# Antibody Fv design against FAD assembly factor SdhE

Target, SdhE from Candidatus Pelagibacteraceae: MDSNRQNLINKIKYRAQYRGTKEMDLFVYKFVNEIVENLNLEELEDLNKLINLGDEELIKISESKDNQNLSKVIIKLREFKEKY

Starting Fv, with heavy chain (HC) and light chain (LC) each numbered sequentially: VH: QVQLVQSGAEVKKPGSSVKVSCKASGGFISLFMVSWVRQAPGQGLEWMGWIAAKFDITNYAQKFQGRVIITADESSNTAYMELNSLKSEDTAVYYCAKMLYVTVEDEYNDGNDAFDIWGQGTMVTVSS VL: DIVLTQTPLSLPVSLGDQASISCRSSQSLLDSEGDNDLHWYLQKPGQSPKLLIYKASNRASGVPDRFSGSGSGTDFTLKISRVEAEDLGVYFCSQGYDRAKYTFGAGTKLELK

Modelled complex:
């Protein structure tokens, strides 16, 4: 079984709970849980980098309309924010 | 019951570094988060950062970003805090502290962010 | 940064007195789970801090019931119904709402008149 992939998923879920304000951490945790099982390893690494950003930066990305250099996880973050 | 025992007092010159240890007993550091908090003489408490050793995850207060390195060694059950480029303003007692933690079987943990167990403190004096 | 303002900074008492210490937050500490992320510590002379109250009103293990916490949002109070000699020291409030930067109040020194 892919224990390396599962370890990264666990790390991402743990980080999401303890990264910023409780309100933002809950938002990020719900986001991560919606998408994490459908990501390959490269996309999980992208997600890990994304959620390691501070609250202010993550909010800017989630609300940005800049269409340059969009990753799958950023696209999914914007979609999640719209329906949240 | 978890106990945290810290390394002894240090006297340092400006521009140098200090590394304080925090050894846990009565529990494994992989099962909780360890925070570092300092208290300058006659001053209040200032949070510096934490480590979750299980996942090798750290979080640093913005003020200390780039100067502080928090690590853990699970084999010795010890956390470490290294503060670089020391200044006289860094003269303080440095505490390690365990977060009060509610065990949750599920993935989400809305645990308490209080510090329930504190080390005895390590005085670091920075003087020329 | 979430700023915590404690009043008074010094509280002289006689043993047996009631004591009340206020902590005011620059923003609400009420989280989406309904918890107030405000905690209280006692630091006795020459000792490390000790947790008294977590999430505004929950006594930590081994803390006597003469200690009680109350409040919500931005205004919080720690009460000691009957001060004993072992209660003397400096009381700090802290917030756990912003996990990127935990902050503390400046402290309230409980001391004998």
């Amino acid at each position: 079984m892919d224990s390396n992939r599962q370890n990264l998923i666990n790390k991402i879920k743990y980080r999401a709970q303890y990264r910023g304000t409780k309100e933002m951490d809950l938002f990020v945790y719900k986001f991560v849980n919606e998408i994490v099982e459908n990501l390959n390893l490269e996309e999980l690494e992208d997600l890990n980098k994304l959620i390691n950003l501070g609250d202010e930066e993550l909010i800017k990305i989630s609300e940005s309309k800049d269409n340059q250099n969009l990753s799958k996880v950023i696209i999914k973050l914007r979609e999640f924010k719209e329906k949240y | 019951q978890v106990q945290l025992v810290q390394s002894g007092a240090e006297v340092k010159k400006p521009g140098s570094s200090v590394k304080v240890s925090c050894k846990a007993s009565g529990g494994f550091i992989s099962l909780f988060m360890v925070s570092w908090v300092r208290q300058a003489p006659g001053q209040g408490l200032e949070w510096m950062g934490w480590i979750a050793a299980k996942f090798d995850i750290t979080n640093y207060a913005q003020k200390f970003q780039g100067r502080v390195i928090i690590t853990a060694d699970e084999s010795s059950n010890t956390a470490y805090m290294e503060l670089n480029s020391l200044k006289s303003e860094d003269t303080a007692v440095y505490y390690c502290a365990k977060m009060l933690y509610v065990t949750v079987e599920d993935e989400y943990n809305d645990g308490n962010d209080a510090f329930d167990i504190w080390g005895q403190g390590t005085m670091v004096t920075v003087s020329s | 940064d979430i700023v915590l303002t404690q009043t008074p900074l010094s509280l002289p008492v006689s043993l047996g007195d009631q004591a009340s210490i206020s902590c005011r937050s620059s923003q609400s500490l009420l989280d989406s789970e309904g918890d107030n992320d405000l905690h209280w510590y006692l630091q006795k002379p020459g000792q490390s801090p000790k947790l008294l109250i977590y999430k505004a009103s929950n006594r930590a293990s081994g803390v006597p019931d003469r200690f009680s916490g109350s409040g919500s949002g931005t205004d919080f109070t720690l009460k000691i119904s009957r001060v004993e000699a072992e209660d003397l020291g400096v009381y700090f409030c802290s917030q756990g709402y912003d996990r990127a930067k935990y902050t503390f109040g400046a402290g309230t020194k409980l001391e004998l008149k």

Nothing was measured in the lab; the structures and the effects of substitutions all came from computer prediction.

Trial 1. HC L31N was predicted to improve binding, and the variant became the template. Neither side chain at this CDR-H1 position made steady contact with the target, and HC Y108 lost a backbone hydrogen bond to target Y29. The contacts did not explain the gain.

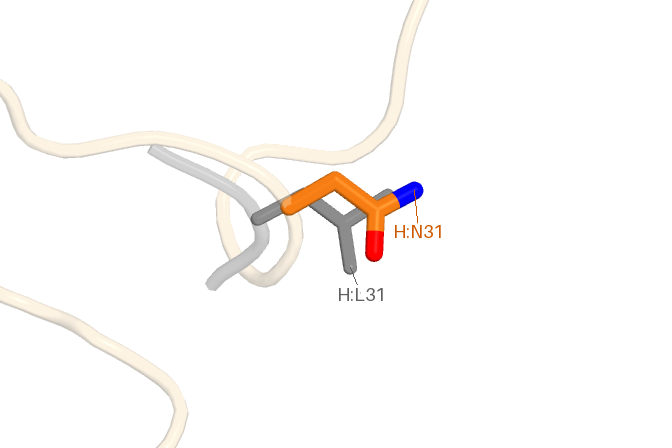
HC L31N, with no target residue near enough to draw; close-ups show old side chains in gray, new ones in orange and target residues in blue. These views use one predicted model apiece and draw its polar contacts as dashes; the description keeps to bonds found in a majority of the models.

Trial 2. HC F55T was predicted to impair binding and was dropped. The CDR-H2 phenylalanine had packed against target Y14, which threonine only grazed. HC W50 picked up contact with Y14, but this apparently did not replace the lost aromatic ring.

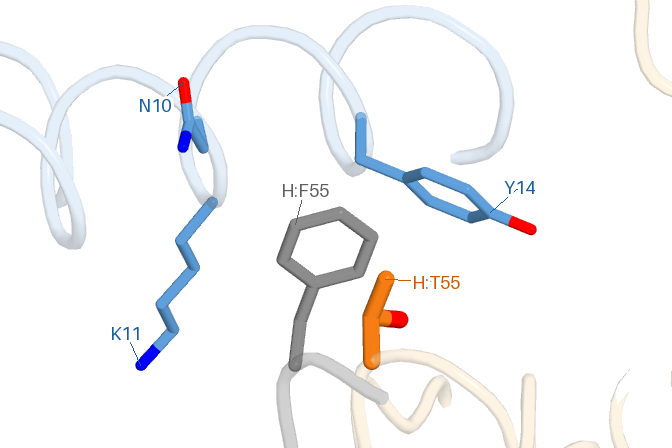
HC F55T beside target N10, K11 and Y14.

Trial 3. Together, HC T103Q and HC D110E left predicted binding about the same, so the template stayed. In CDR-H3, T103 had made no steady contact, whereas glutamine lay against target Y14 and hydrogen-bonded to Q17 and Y18. HC E110 added packing and a backbone hydrogen bond to target K22, which the aspartate had only brushed. The cost of fixing and desolvating longer polar side chains may have offset these contacts.

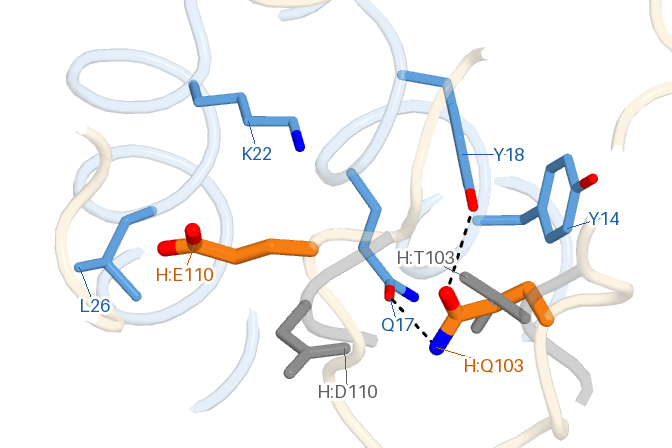
HC T103Q and HC D110E with target Y14, Q17, Y18 and K22.

Trial 4. HC W50L with HC N59W was predicted to impair binding severely and was discarded. The variant could not be placed reliably on the target. In the template's CDR-H2, W50 had rested on target Y18, while N59 had lightly touched R15 and Y18. Losing one large ring, crowding in another, or both could have been responsible.

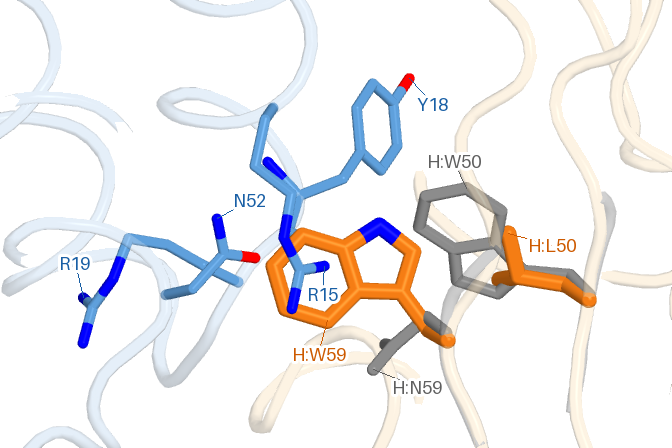
HC W50L and HC N59W laid onto the template's pose, near target R15, Y18 and R19.

Trial 5. HC E107Y made no appreciable difference to predicted binding and was not kept. The tyrosine packed against target Y29, which the glutamate had hardly reached, so extra contact from this CDR-H3 position seemed to count for little.

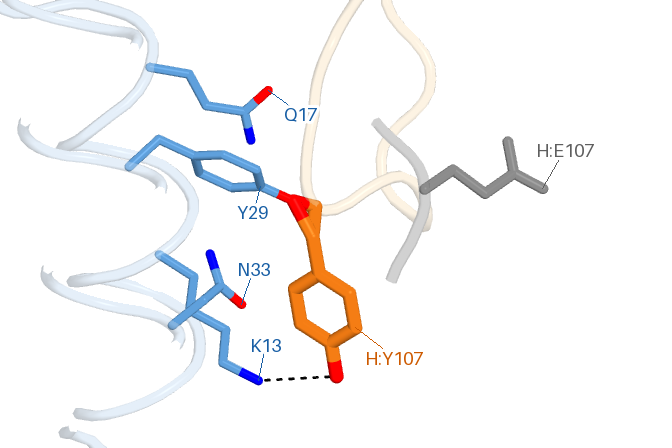
HC E107Y near target K13, Q17 and Y29, with the template laid onto the variant's pose.

Trial 6. Combining HC E107I and HC G111W was predicted to impair binding greatly, and the template was retained. No trustworthy complex emerged. The original CDR-H3 residues had only skimmed target Y29 and K22, respectively. Since position 107 had tolerated tyrosine, bulky tryptophan in place of a flexible glycine beside K22 was the likelier cause, though it was not tested alone.

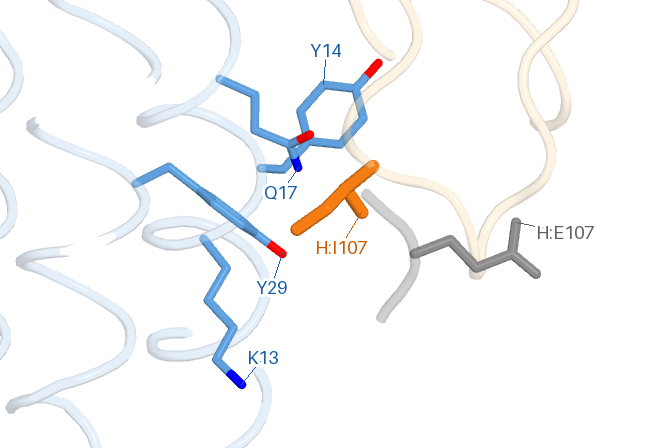
HC E107I laid onto the template's pose, near target K13, Y14, Q17 and Y29.

Trial 7. HC T103V plus LC D98L was predicted to impair binding and was set aside. The valine gained packing on target Y14, and the CDR-L3 leucine touched G20 as well as the aspartate's partner, T21. HC D106 also formed a salt bridge with target K13, and HC Y108 regained its bond to Y29. These additions did not explain the decline, although removing a negative charge near the loop carrying target K22 may have mattered.

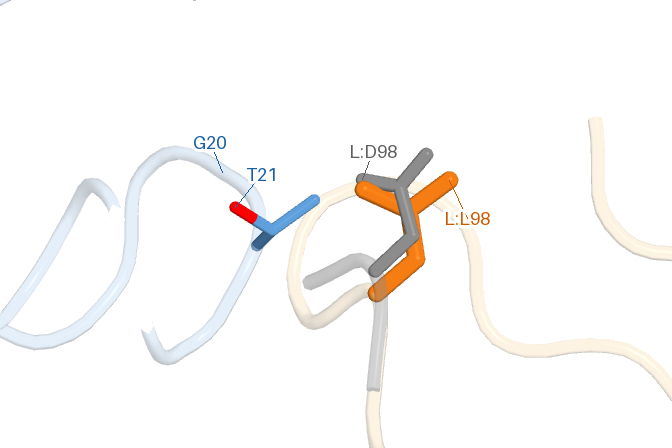
LC D98L beside target G20 and T21.

Trial 8. The pair HC A52S and HC E107D was predicted to impair binding sharply and was not adopted. The variant's position on the target was uncertain. In CDR-H2, A52 had sat against target Y14, while HC E107 had made only glancing contact with Y29. A hydroxyl may have suited the snug spot by Y14 poorly, but the two effects could not be separated.

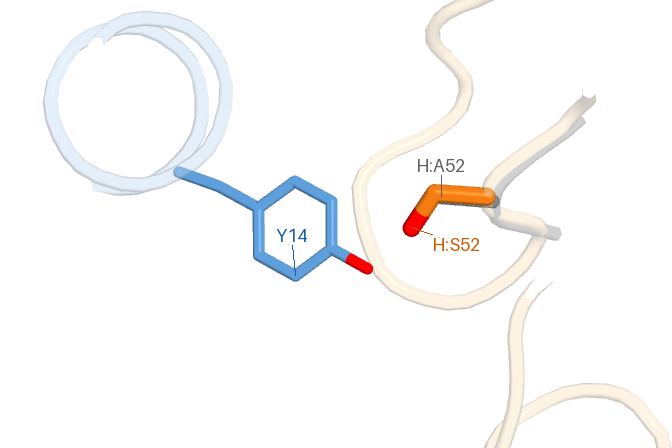
HC A52S laid onto the template's pose, beside target Y14.

Trial 9. LC R99N was predicted to impair binding drastically, leaving the template unchanged. No dependable pose was found. This CDR-L3 arginine had formed a salt bridge with target D25, hydrogen-bonded to the Q17 backbone, and packed on Y18 and K22, despite sharing the lysine's charge. Its own backbone had bonded to that of target G20. Asparagine presumably lacked both the reach and the charge for this network.

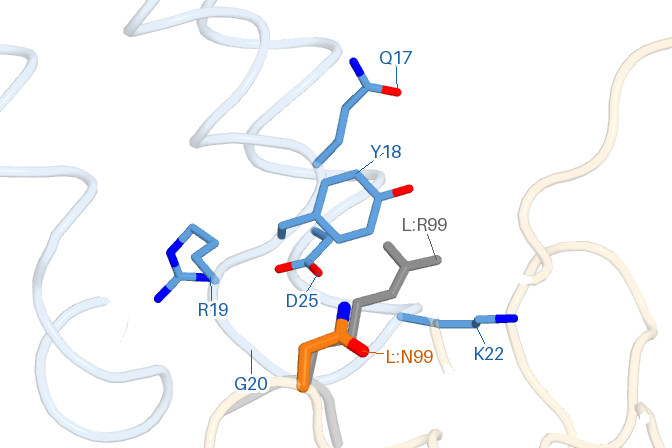
LC R99N laid onto the template's pose, among target Q17, Y18, G20, K22 and D25.

Trial 10. With LC R99M, binding was again predicted to be heavily impaired, and the substitution was dropped. This variant also had no reliable pose. Methionine offered length but no charge or side-chain hydrogen-bond donor, suggesting that arginine's guanidinium group, which engaged target D25 and Q17, was the key feature.

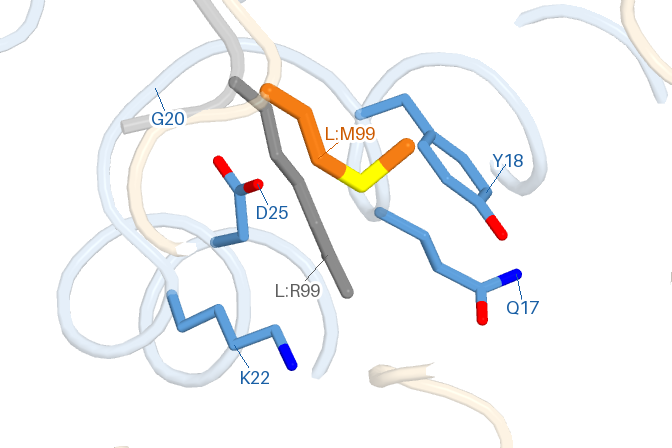
LC R99M laid onto the template's pose, among target Q17, Y18, G20, K22 and D25.

Trial 11. HC F55Y had essentially no effect on predicted binding, so phenylalanine stayed. Tyrosine preserved the packing on target Y14 and also reached N10 and K11. Taken with trial 2, this suggested that the ring mattered and the hydroxyl added little.

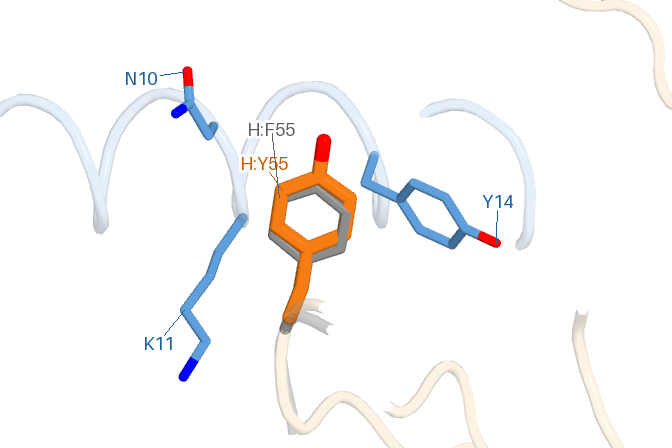
HC F55Y beside target N10, K11 and Y14.

Trial 12. HC M33Q was predicted to improve binding and was carried into the template. The CDR-H1 methionine had packed on target Y14 and Y18. Glutamine instead hydrogen-bonded to Y14, and HC W50 gained packing on that ring. An amide of similar length probably suited the tyrosine's polar tip better.

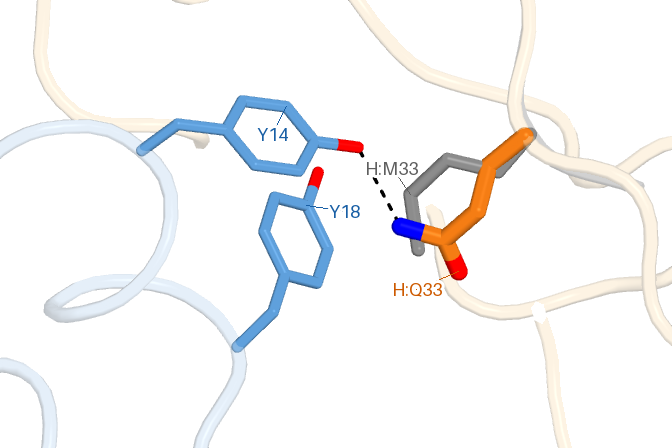
HC M33Q with target Y14 and Y18.

Trial 13. For HC A52L with HC D113Q, the prediction was greatly impaired binding, and neither was kept. Leucine still touched target Y14, as alanine had, but the CDR-H3 glutamine lost the aspartate's salt bridge to target K22. The backbone hydrogen bond from HC T58 to target R15 also disappeared. The missing charge was a plausible cause, though leucine's bulk might also have shifted CDR-H2.

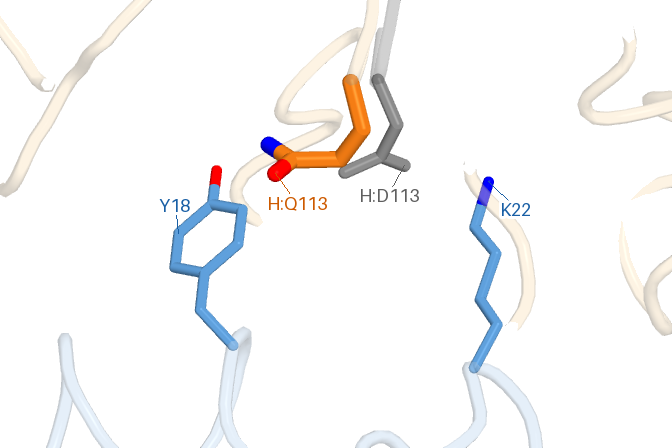
HC D113Q near target Y18 and K22.

Trial 14. LC S32P and LC E33N were jointly predicted to improve binding, and both entered the template. In CDR-L1, serine had scarcely met target L26, whereas proline packed on both L26 and K22. Position 33 made no steady contact either way, and HC Y108 lost its packing on target Q17. Proline may have added nonpolar surface and stiffened the loop, but its share was not isolated.

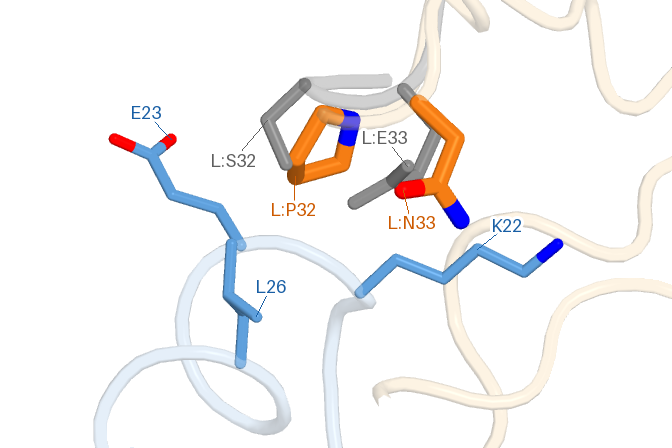
LC S32P and LC E33N near target K22, E23 and L26.

Trial 15. Predicted binding stayed about level with HC L100A, which was not carried forward. Neither residue at this CDR-H3 position engaged the target steadily, consistent with the lack of effect.

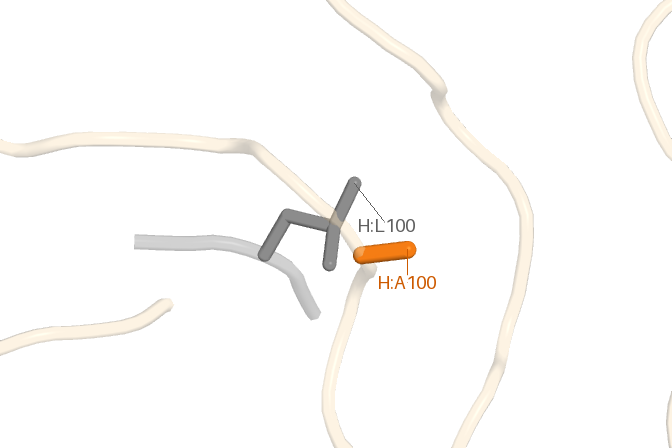
HC L100A, with no target residue near enough to draw.

Trial 16. HC I57T together with HC V102A was predicted to improve binding, giving a new template. The CDR-H2 isoleucine had packed on target K11, Y14 and R15; threonine kept only R15 but added a hydrogen bond to it. In CDR-H3, alanine only brushed target Y18, like valine before it. HC G111 gained a backbone hydrogen bond to target K22, while HC T58 lost its bond to R15. A hydroxyl may have suited the arginine better, though either substitution could have contributed.

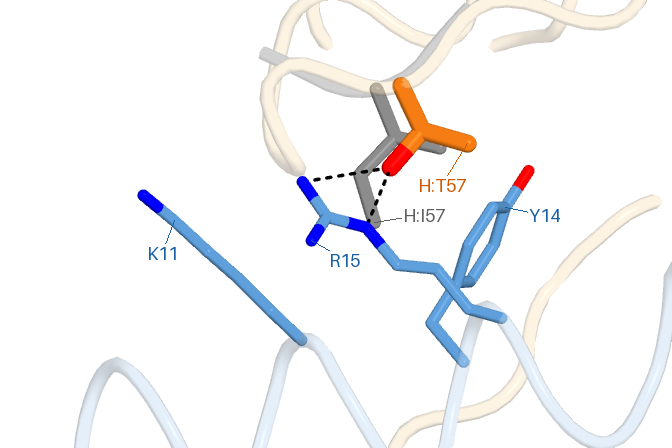
HC I57T beside target K11, Y14 and R15.

Trial 17. HC N59W with LC G96W was predicted to impair binding markedly and was discarded. The old residues had barely reached target Y18 and K22, respectively. Both tryptophans packed on Y18, HC W59 also met R15, and HC Q33, T103 and E105 gained target contacts. However, target K22 lost its salt bridges to LC D31 and D37 and its hydrogen bond to HC G111. The added bulk, in CDR-H2 or CDR-L3, probably disturbed the site holding that lysine.

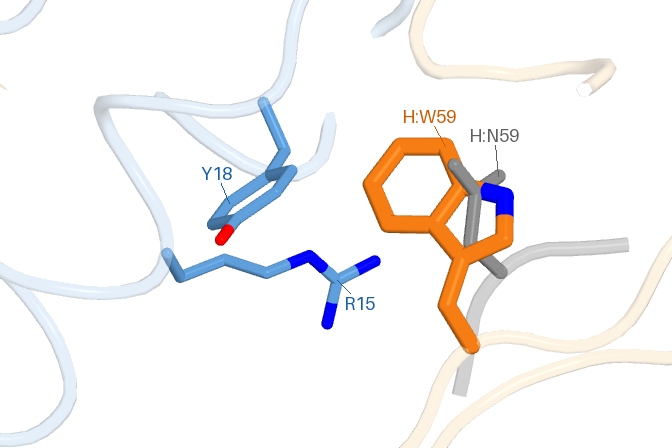
HC N59W beside target R15 and Y18.

The best design was the template from trial 16, carrying HC L31N, M33Q, I57T and V102A and LC S32P and E33N. It had a confidently modelled interface and was predicted to bind far better than the starting Fv.

Final sequence: VH: QVQLVQSGAEVKKPGSSVKVSCKASGGFISNFQVSWVRQAPGQGLEWMGWIAAKFDTTNYAQKFQGRVIITADESSNTAYMELNSLKSEDTAVYYCAKMLYATVEDEYNDGNDAFDIWGQGTMVTVSS VL: DIVLTQTPLSLPVSLGDQASISCRSSQSLLDPNGDNDLHWYLQKPGQSPKLLIYKASNRASGVPDRFSGSGSGTDFTLKISRVEAEDLGVYFCSQGYDRAKYTFGAGTKLELK

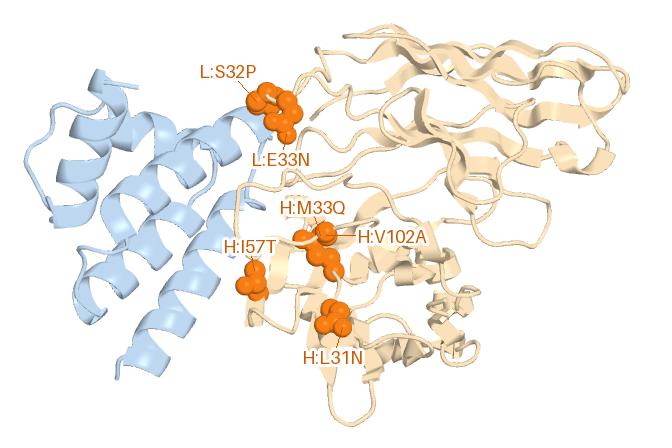
The final complex, with the target in pale blue, the binder in pale orange and side chains that differ from the start as orange spheres.

Against SdhE, the predictions favored a binder that gripped the Y18–T21 loop and its flanking helical residues. Target K22 called for acidic partners, supplied by LC D31, LC D37 and HC D113, with LC Y97 packed alongside. Target D25 and the Q17 backbone called for arginine at LC 99, where both replacements were predicted to be very damaging.

Around target Y14 and Y18, the favored arrangement had an aromatic ring at HC 55, a hydrogen-bonding glutamine at HC 33, and the original HC W50 and A52. Threonine at HC 57 beside target R15 and proline at LC 32 against target L26 were also favored, each as part of a pair.

The predictions argued against removing acidic groups around K22, replacing HC A52, or putting tryptophan at HC 59, HC 111 or LC 96, although all of these were tested only in pairs. Added contacts, such as those from HC 103 or 107, did not by themselves signal better predicted binding.